Designing a nanobody against an XRE family transcriptional regulator

The surface to be covered on this XRE family transcriptional regulator is mostly helical. It is rich in lysine and arginine, with a few acidic and hydrophobic side chains among them.

Target sequence: MKTAIDERILSLPRYLKKNGKIKRIQEFYDEVGISKQRFNKIKKQDISDINAHFTVEQIHKIGKAYDIDFNWIFGRADAEIKTKSKQ

Starting nanobody: QVQLQESGGGLEQPGGSLRLSCATSGVISDFDVVGWYRQAPGKQRELVATFLDEDTTEYADFVEGRFTISRDNAKNTVYLQMNGLRPEDTAVYYCHARLRPPFLPRSLHYWGQGTQVTVSS

The two are predicted to dock like this:
Amino acid sequence: MKTAIDERILSLPRYLKKNGKIKRIQEFYDEVGISKQRFNKIKKQDISDINAHFTVEQIHKIGKAYDIDFNWIFGRADAEIKTKSKQ
Amino acid sequence: QVQLQESGGGLEQPGGSLRLSCATSGVISDFDVVGWYRQAPGKQRELVATFLDEDTTEYADFVEGRFTISRDNAKNTVYLQMNGLRPEDTAVYYCHARLRPPFLPRSLHYWGQGTQVTVSS
Repeated sequence: MKTAIDERILSLPRYLKKNGKIKRIQEFYDEVGISKQRFNKIKKQDISDINAHFTVEQIHKIGKAYDIDFNWIFGRADAEIKTKSKQ
Repeated sequence: QVQLQESGGGLEQPGGSLRLSCATSGVISDFDVVGWYRQAPGKQRELVATFLDEDTTEYADFVEGRFTISRDNAKNTVYLQMNGLRPEDTAVYYCHARLRPPFLPRSLHYWGQGTQVTVSS
């Protein structure tokens, strides 16, 4: 069962690579503390009957490591994918 | 809008081979999932083989090593090499792609029109 939070995080490795924030997708897996196999299991949640999700600790690592706005990750209206917002 | 077009189906004898092709109008490396499903008459559509990323594939158990999925990024085409064909492989084979836009919390799914594979006993 997919969630908007998982969908946003699943989009990040390609986005980060295209924008020069990482050179290899493996860097994302290492930083988040997730295996490629586990990431792909979460990726399959809308094409199979998989109930796998990112953990709160993984979400926290993503926001800290790449300065991703937590408001964007959690789907607050009008947030954009970008580095951590200025408060 | 992504369009998918399958080709390469046909009639084959048991033990024979076919190679299916799926040409995409999009950039194939932008898909986070691209692969093949099949649907036999009276059955539900089922996964045959798919890429989960450029280097990771998944096959259904019934494939039993007989089929190989591959891709040509320069041609935006995905292939299914089918060897050791059996009558139970008879089905319409569909190309499937999933695009996950980085700005939206949802996936977009695209399907081809299908190509018939028939294996006569």

Nothing here is measured in a laboratory: every structure and outcome is a computer prediction. Numbering runs sequentially along each chain, without an antibody scheme. Each round alters the best design so far, called the reference, in its binding loops (CDR1 to CDR3). Changed residues are always the binder's, and their contact partners are the target's. The first reference is the starting nanobody, which the model cannot place reliably.

Round 1. Problem: Sort aspartate 53 to asparagine (CDR2) with arginine 98 to lysine (CDR3) into a bin: stronger, weaker or no change. Solution: No change is predicted, so the reference stays. Asn53 only grazes the target's Tyr29, Lys36, Asn40 and Lys43. Lys98 forms salt bridges with Glu7 and Asp46 but lies near the like-charged Lys2.

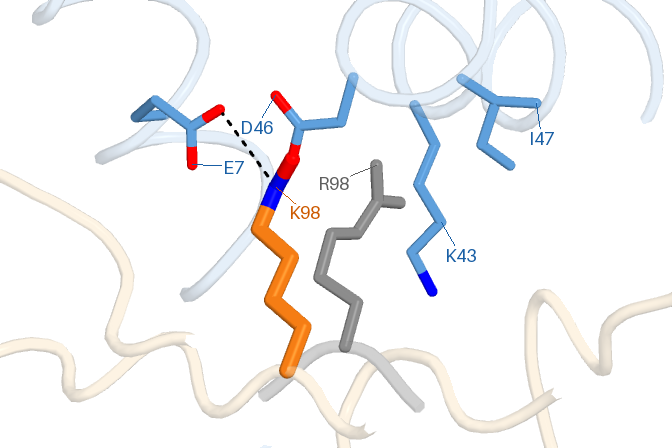
Arginine 98 to lysine beside target Glu7, Lys43, Asp46 and Ile47, with the old side chain gray, the new one orange and target residues blue. Throughout, dashed lines are the polar contacts of just the one model drawn; the description keeps to bonds found in a majority of the models.

Round 2. Problem: Is aspartate 32 to glutamate (CDR1) with proline 102 to asparagine (CDR3) a good or bad idea for binding? Solution: A bad one; predicted binding drops, and the reference stays. Neither design has a dependable pose, so contacts cannot explain why.

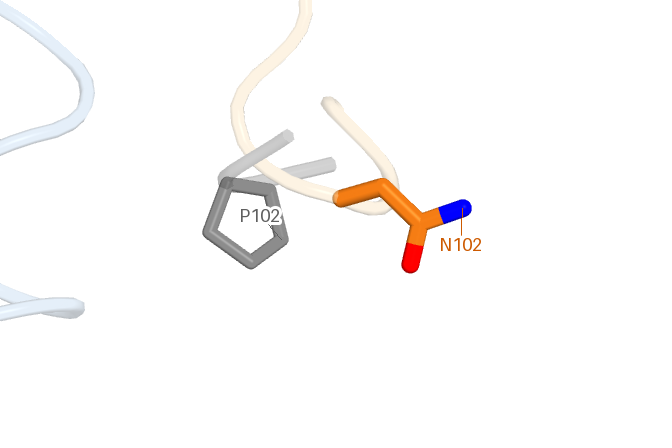
Proline 102 to asparagine, with the old binder laid onto the new pose and no target residue close enough to draw.

Round 3. Problem: With phenylalanine 31 to leucine (CDR1) and arginine 106 to aspartate (CDR3), would the binder lose grip? Solution: No, its modelled grip tightens, and this becomes the reference. A pose emerges in which Leu31 hydrogen-bonds through its backbone to the target's Arg14, and Asp106 pairs with Lys2. Reversing a positive charge plausibly suits this basic surface, though neither change is tested alone.

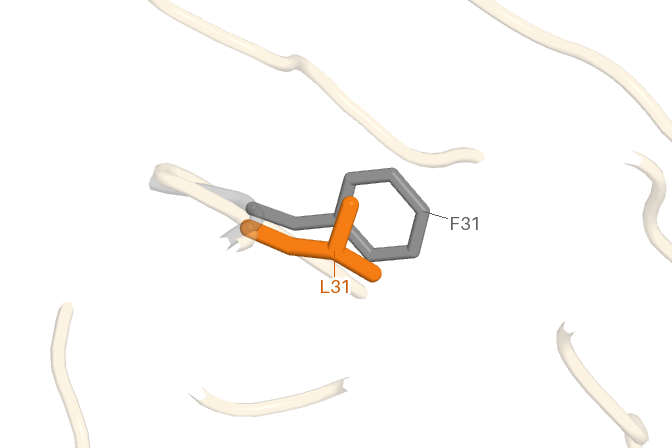
Phenylalanine 31 to leucine, with no target residue close enough to draw.

Round 4. Problem: In CDR3, is arginine 98 to phenylalanine with arginine 100 to histidine stronger, weaker or no change? Solution: No change in predicted binding, so the reference stays. Phe98 trades a salt bridge to the target's Asp46 and a hydrogen bond to the Lys43 backbone for packing on Lys43, Asp46 and Ile47. His100 still rests on Leu10 and Ser11, and replaces a salt bridge to Glu7 with hydrogen bonds to Glu7 and Lys2. The binder's Asp32 and Asp106 lose salt bridges, so gains and losses may cancel.

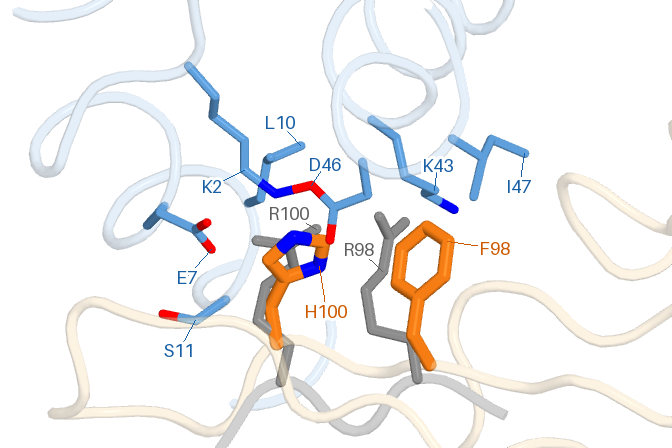
Arginine 98 to phenylalanine and arginine 100 to histidine, with target Lys2, Glu7, Leu10, Ser11, Lys43, Asp46 and Ile47.

Round 5. Problem: Aspartate 32 to valine (CDR1) with leucine 52 to threonine (CDR2): good idea or bad? Solution: Bad; predicted binding falls sharply, and the reference stays. Asp32 had a salt bridge to the target's Lys43, while Leu52 packed on Asn40 and Lys44. The variant has no reliable pose, perhaps because valine lacks the charge, threonine lacks the reach, or both.

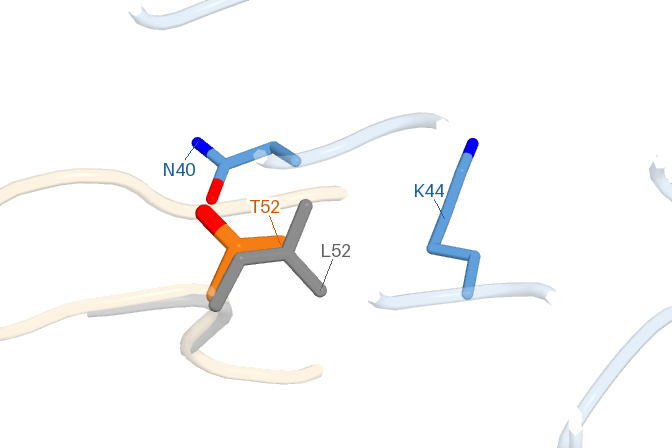
Leucine 52 to threonine near target Asn40 and Lys44, with the variant laid onto the earlier pose.

Round 6. Problem: Would arginine 98 to histidine with arginine 100 to glutamine, both in CDR3, loosen the grip? Solution: Yes, the computed grip loosens greatly, and the reference stays. The salt bridges to the target's Asp46 and Glu7 vanish along with any trustworthy pose. Round 4 tolerates losing both arginines, so the choice of replacements seems to matter beyond charge.

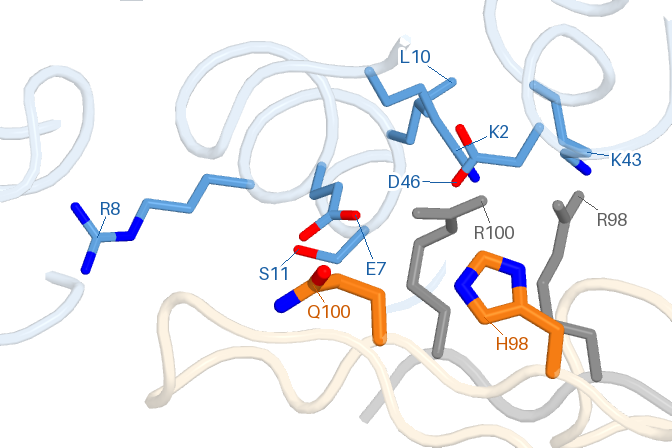
Arginine 98 to histidine and arginine 100 to glutamine, with target residues including Glu7, Leu10, Ser11, Lys43 and Asp46.

Round 7. Problem: Which bin fits proline 101 to asparagine in CDR3: stronger, weaker or no change? Solution: Stronger, by prediction, and it becomes the reference. Both side chains merely brush the target's Ser11, but the binder's neighbouring Pro102 now packs on it. The benefit may come from a shift in loop shape.

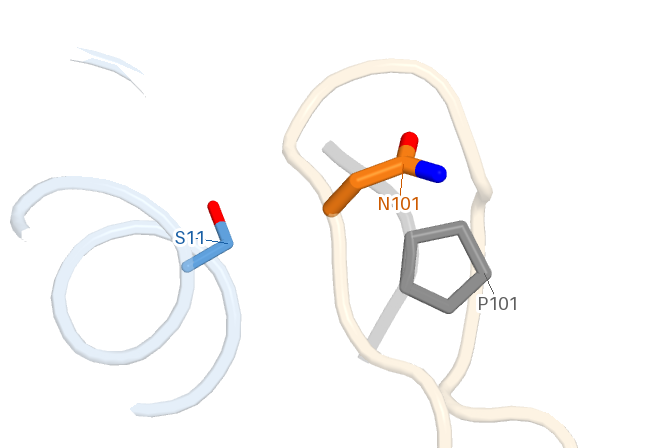
Proline 101 to asparagine beside target Ser11.

Round 8. Problem: Is aspartate 55 to tryptophan (CDR2) with proline 102 to leucine (CDR3) a good idea? Solution: No; expected binding drops steeply, and the reference stays. Asp55 grazed the target's Lys36, whereas Trp55 finds no lasting partner. Leu102 keeps proline's packing on Tyr15, Trp72 and Ile81 but loses Ser11. Losing either the acid or the rigid ring could be responsible.

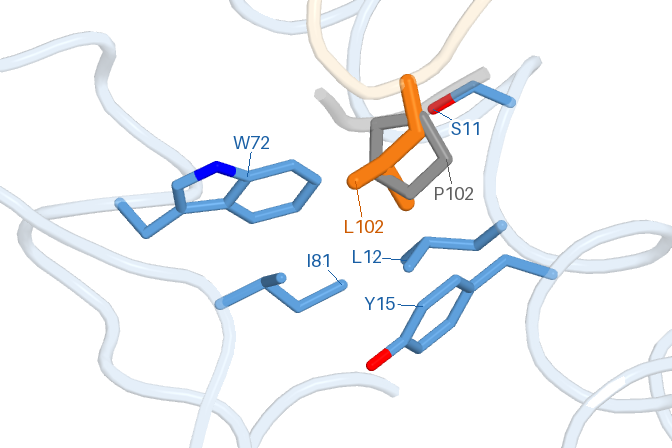
Proline 102 to leucine among target Ser11, Leu12, Tyr15, Trp72 and Ile81.

Round 9. Problem: Would valine 33 to isoleucine (CDR1) with glutamate 58 to aspartate (CDR2) cost the binder grip? Solution: No, its predicted grip tightens, making this the reference. Ile33 keeps valine's light touch on the target's Lys43 and also reaches Ile47. Asp58 retains the salt bridge to Lys44. Either small adjustment in length may improve the fit.

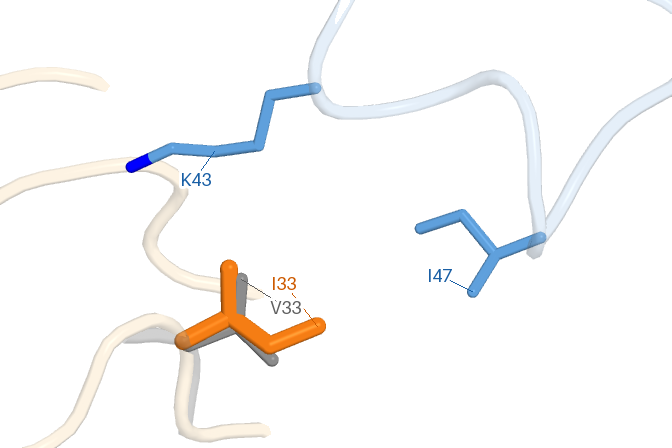
Valine 33 to isoleucine beside target Lys43 and Ile47.

Round 10. Problem: Sort asparagine 101 to tyrosine (CDR3) as stronger, weaker or no change. Solution: Weaker in the model, so the reference stays. Tyrosine, like asparagine, hardly meets the target's Ser11. The binder's Asp58 gains packing on Lys44, but its Phe103 stops packing on Tyr15. Position 101 again seems to act through its neighbours.

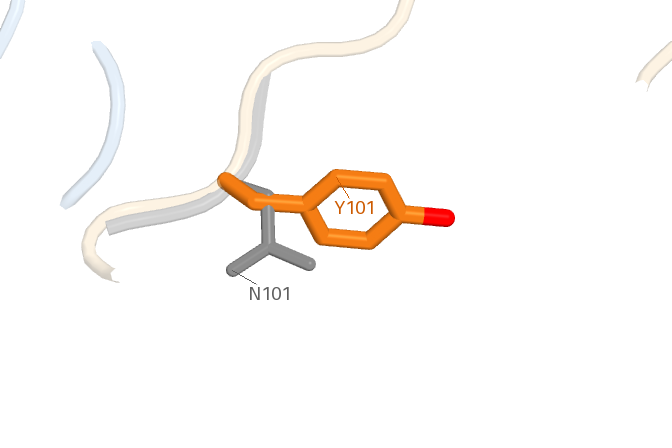
Asparagine 101 to tyrosine, with no target residue close enough to draw.

Round 11. Problem: Aspartate 30 to asparagine (CDR1) with aspartate 53 to tyrosine (CDR2): good or bad for binding? Solution: Bad; predicted affinity plunges, and the reference stays. Asp30 paired with the target's Lys18, while Asp53 paired with Lys36 and hydrogen-bonded to Asn40. Neutral replacements cannot form those salt bridges, which may be why the variant cannot be placed reliably.

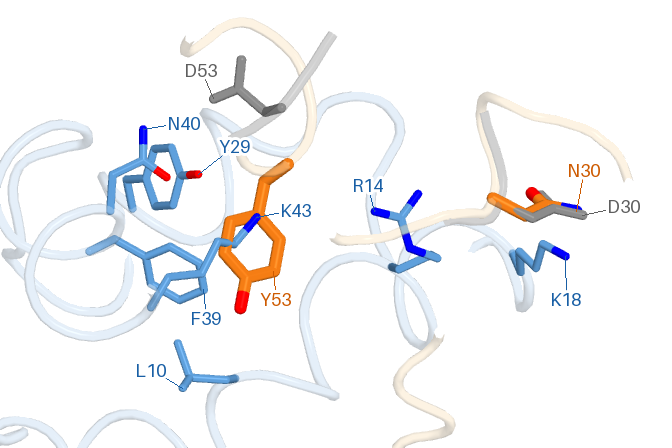
Aspartate 30 to asparagine and aspartate 53 to tyrosine, laid onto the earlier pose near target residues including Arg14, Lys18, Asn40 and Lys43.

Round 12. Problem: Would arginine 98 to leucine (CDR3) weaken the grip? Solution: No, the modelled grip tightens, and this becomes the reference. Leucine gives up the salt bridge to the target's Asp46 and the hydrogen bond to the Lys43 backbone, and simply packs on Asp46. The binder's Asp32 gains a salt bridge to Arg14, and its Arg100 packs on Glu7, though nearer the like-charged Lys2. Leucine may let these residues settle better.

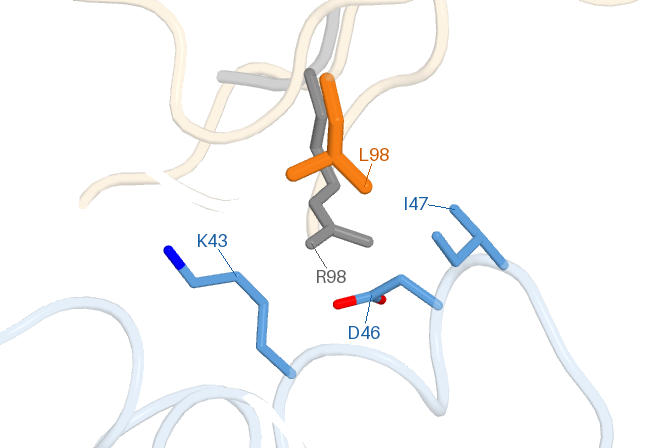
Arginine 98 to leucine beside target Lys43, Asp46 and Ile47.

Round 13. Problem: In CDR3, does leucine 98 to isoleucine with arginine 100 to leucine count as stronger, weaker or no change? Solution: Weaker, as computed, so the reference stays. Ile98 loses steady contact with the target. Leu100 still packs on Leu10 and Ser11 but cannot make arginine's salt bridges to Glu7 and Asp46. The binder's Asp106 and Ser107 also release Lys2, so lost polar contacts probably contribute.

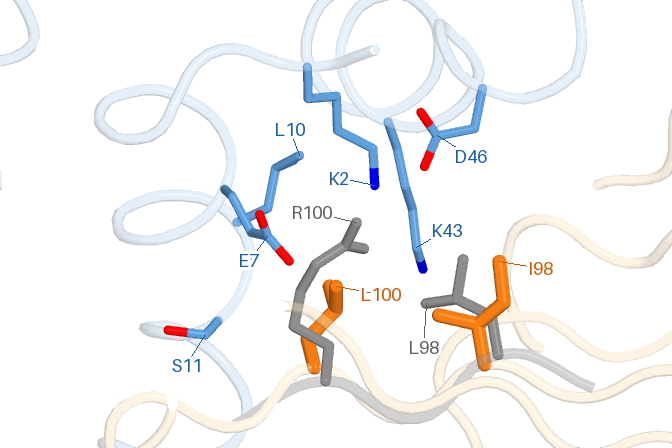
Leucine 98 to isoleucine and arginine 100 to leucine, with target Lys2, Glu7, Leu10, Ser11, Lys43 and Asp46.

Round 14. Problem: Is aspartate 58 to tryptophan (CDR2) a good or bad idea? Solution: Bad; predicted binding drops, and the reference stays. Tryptophan packs on the target's Lys44 where aspartate formed a salt bridge. The binder's framework Leu47 gains packing on Ile47, while its Arg100 loses packing on Glu7. This lone change suggests that Lys44 is better met with charge than bulk.

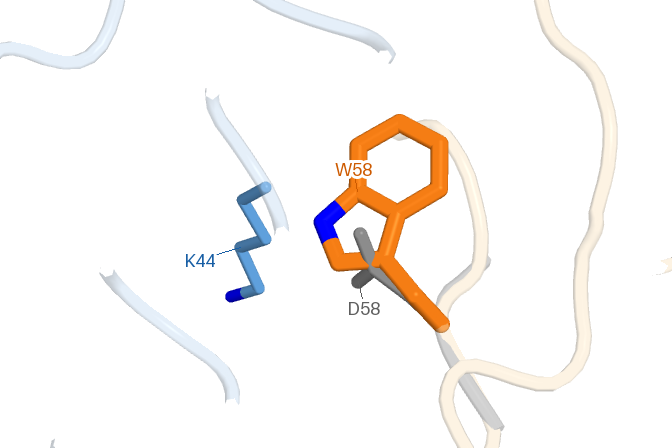
Aspartate 58 to tryptophan beside target Lys44.

Round 15. Problem: Would leucine 52 to phenylalanine (CDR2) with asparagine 101 to glycine (CDR3) loosen the grip? Solution: Yes, the expected grip loosens, and the reference stays. Gly101 still skims the target's Ser11. Phe52 adds Lys43 to leucine's packing on Asn40 and Lys44 but loses the backbone hydrogen bond to Lys43. The binder's Asp53 leaves Lys36 and Asn40 for Arg14. The ring may displace CDR2, or glycine may slacken CDR3.

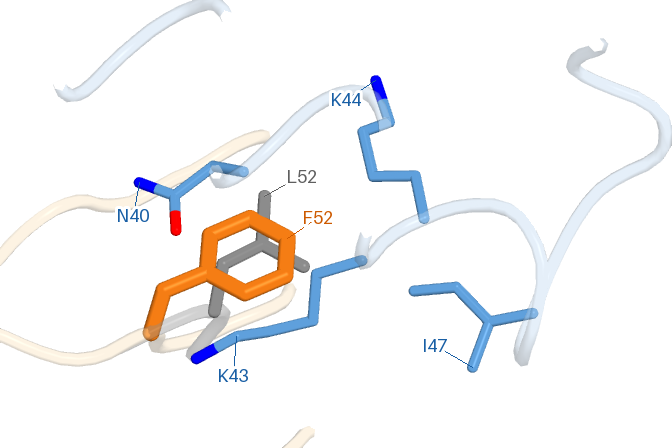
Leucine 52 to phenylalanine among target Asn40, Lys43, Lys44 and Ile47.

Round 16. Problem: Sort aspartate 53 to glycine (CDR2) with phenylalanine 103 to leucine (CDR3): stronger, weaker or no change? Solution: Far weaker by prediction, so the reference stays. Gly53 gives up the bonds to the target's Lys36 and Asn40 and only grazes Lys43. Leu103 loses the packing on Tyr15, and the binder's Asp106 parts from Lys2. Either smaller side chain could account for the fall.

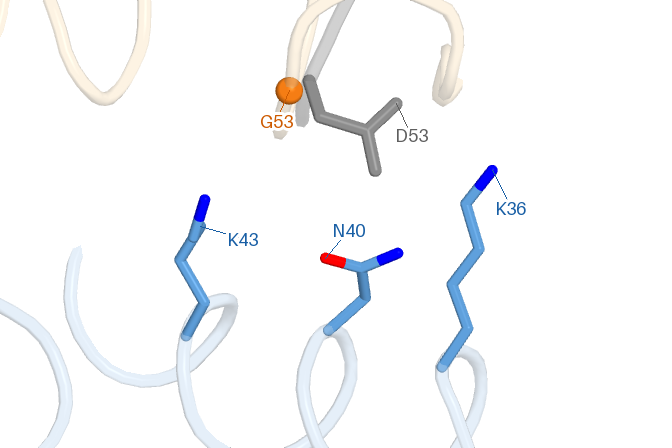
Aspartate 53 to glycine near target Lys36, Asn40 and Lys43.

Round 17. Problem: Arginine 100 to valine with histidine 109 to arginine, both in CDR3: good idea or bad? Solution: Bad; modelled binding drops heavily, and the reference stays. Val100 keeps the packing on the target's Glu7, Leu10 and Ser11 but no salt bridges. Arg109 pairs with Asp46, which histidine only brushed, yet sits near the like-charged Lys2. The binder's Asp32 loses its bridge to Lys43, and its Asp106 and Ser107 release Lys2. The relocated charge seems a poor substitute.

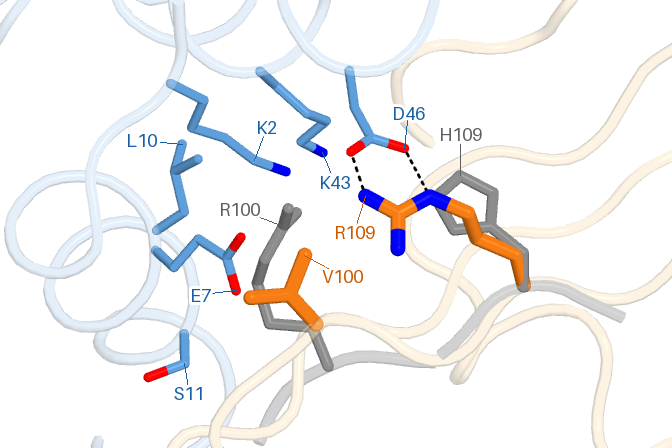
Arginine 100 to valine and histidine 109 to arginine, with target Lys2, Glu7, Leu10, Ser11, Lys43 and Asp46.

The best design is the one from round 12, carrying Leu31, Ile33, Asp58, Leu98, Asn101 and Asp106. It is predicted to bind far better than the start, with a confidently modelled interface.

Final sequence: QVQLQESGGGLEQPGGSLRLSCATSGVISDLDIVGWYRQAPGKQRELVATFLDEDTTDYADFVEGRFTISRDNAKNTVYLQMNGLRPEDTAVYYCHALLRNPFLPDSLHYWGQGTQVTVSS

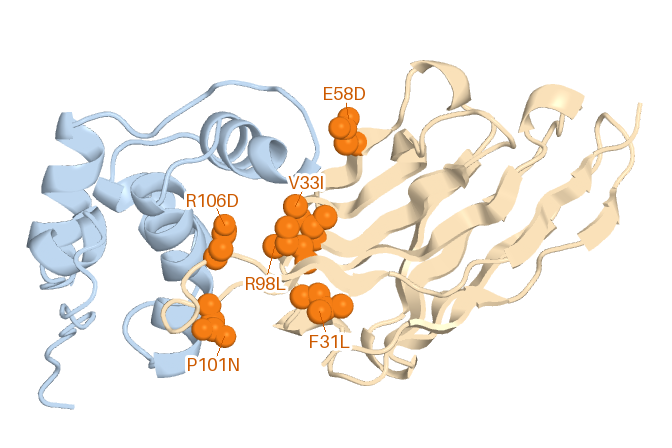
The whole final complex, with the target pale blue, the binder pale orange and side chains that differ from the start as orange spheres.

The predictions favor acidic binder residues facing the target's positive charges: Asp32 at Arg14 and Lys43, Asp53 at Lys36, Asp58 at Lys44 and Asp106 at Lys2. The binder's Ser107 adds a hydrogen bond to Lys2, and its Arg100 supplies a positive charge for the target's Glu7 and Asp46.

For packing, they favor binder Leu52 on target Asn40 and Lys44, Ile33 on Lys43 and Ile47, and Leu98 on Asp46. The binder's Pro102 sits against the target's Ser11, Tyr15, Trp72 and Ile81, with its Phe103 also on Tyr15 and asparagine preferred at 101.

The clearest things to avoid are tryptophan at binder position 58 and tyrosine at 101. The predictions also disfavor removing the interface acids, putting an aliphatic residue at 100, or replacing Leu52, Pro102 or Phe103, though that evidence comes from paired changes.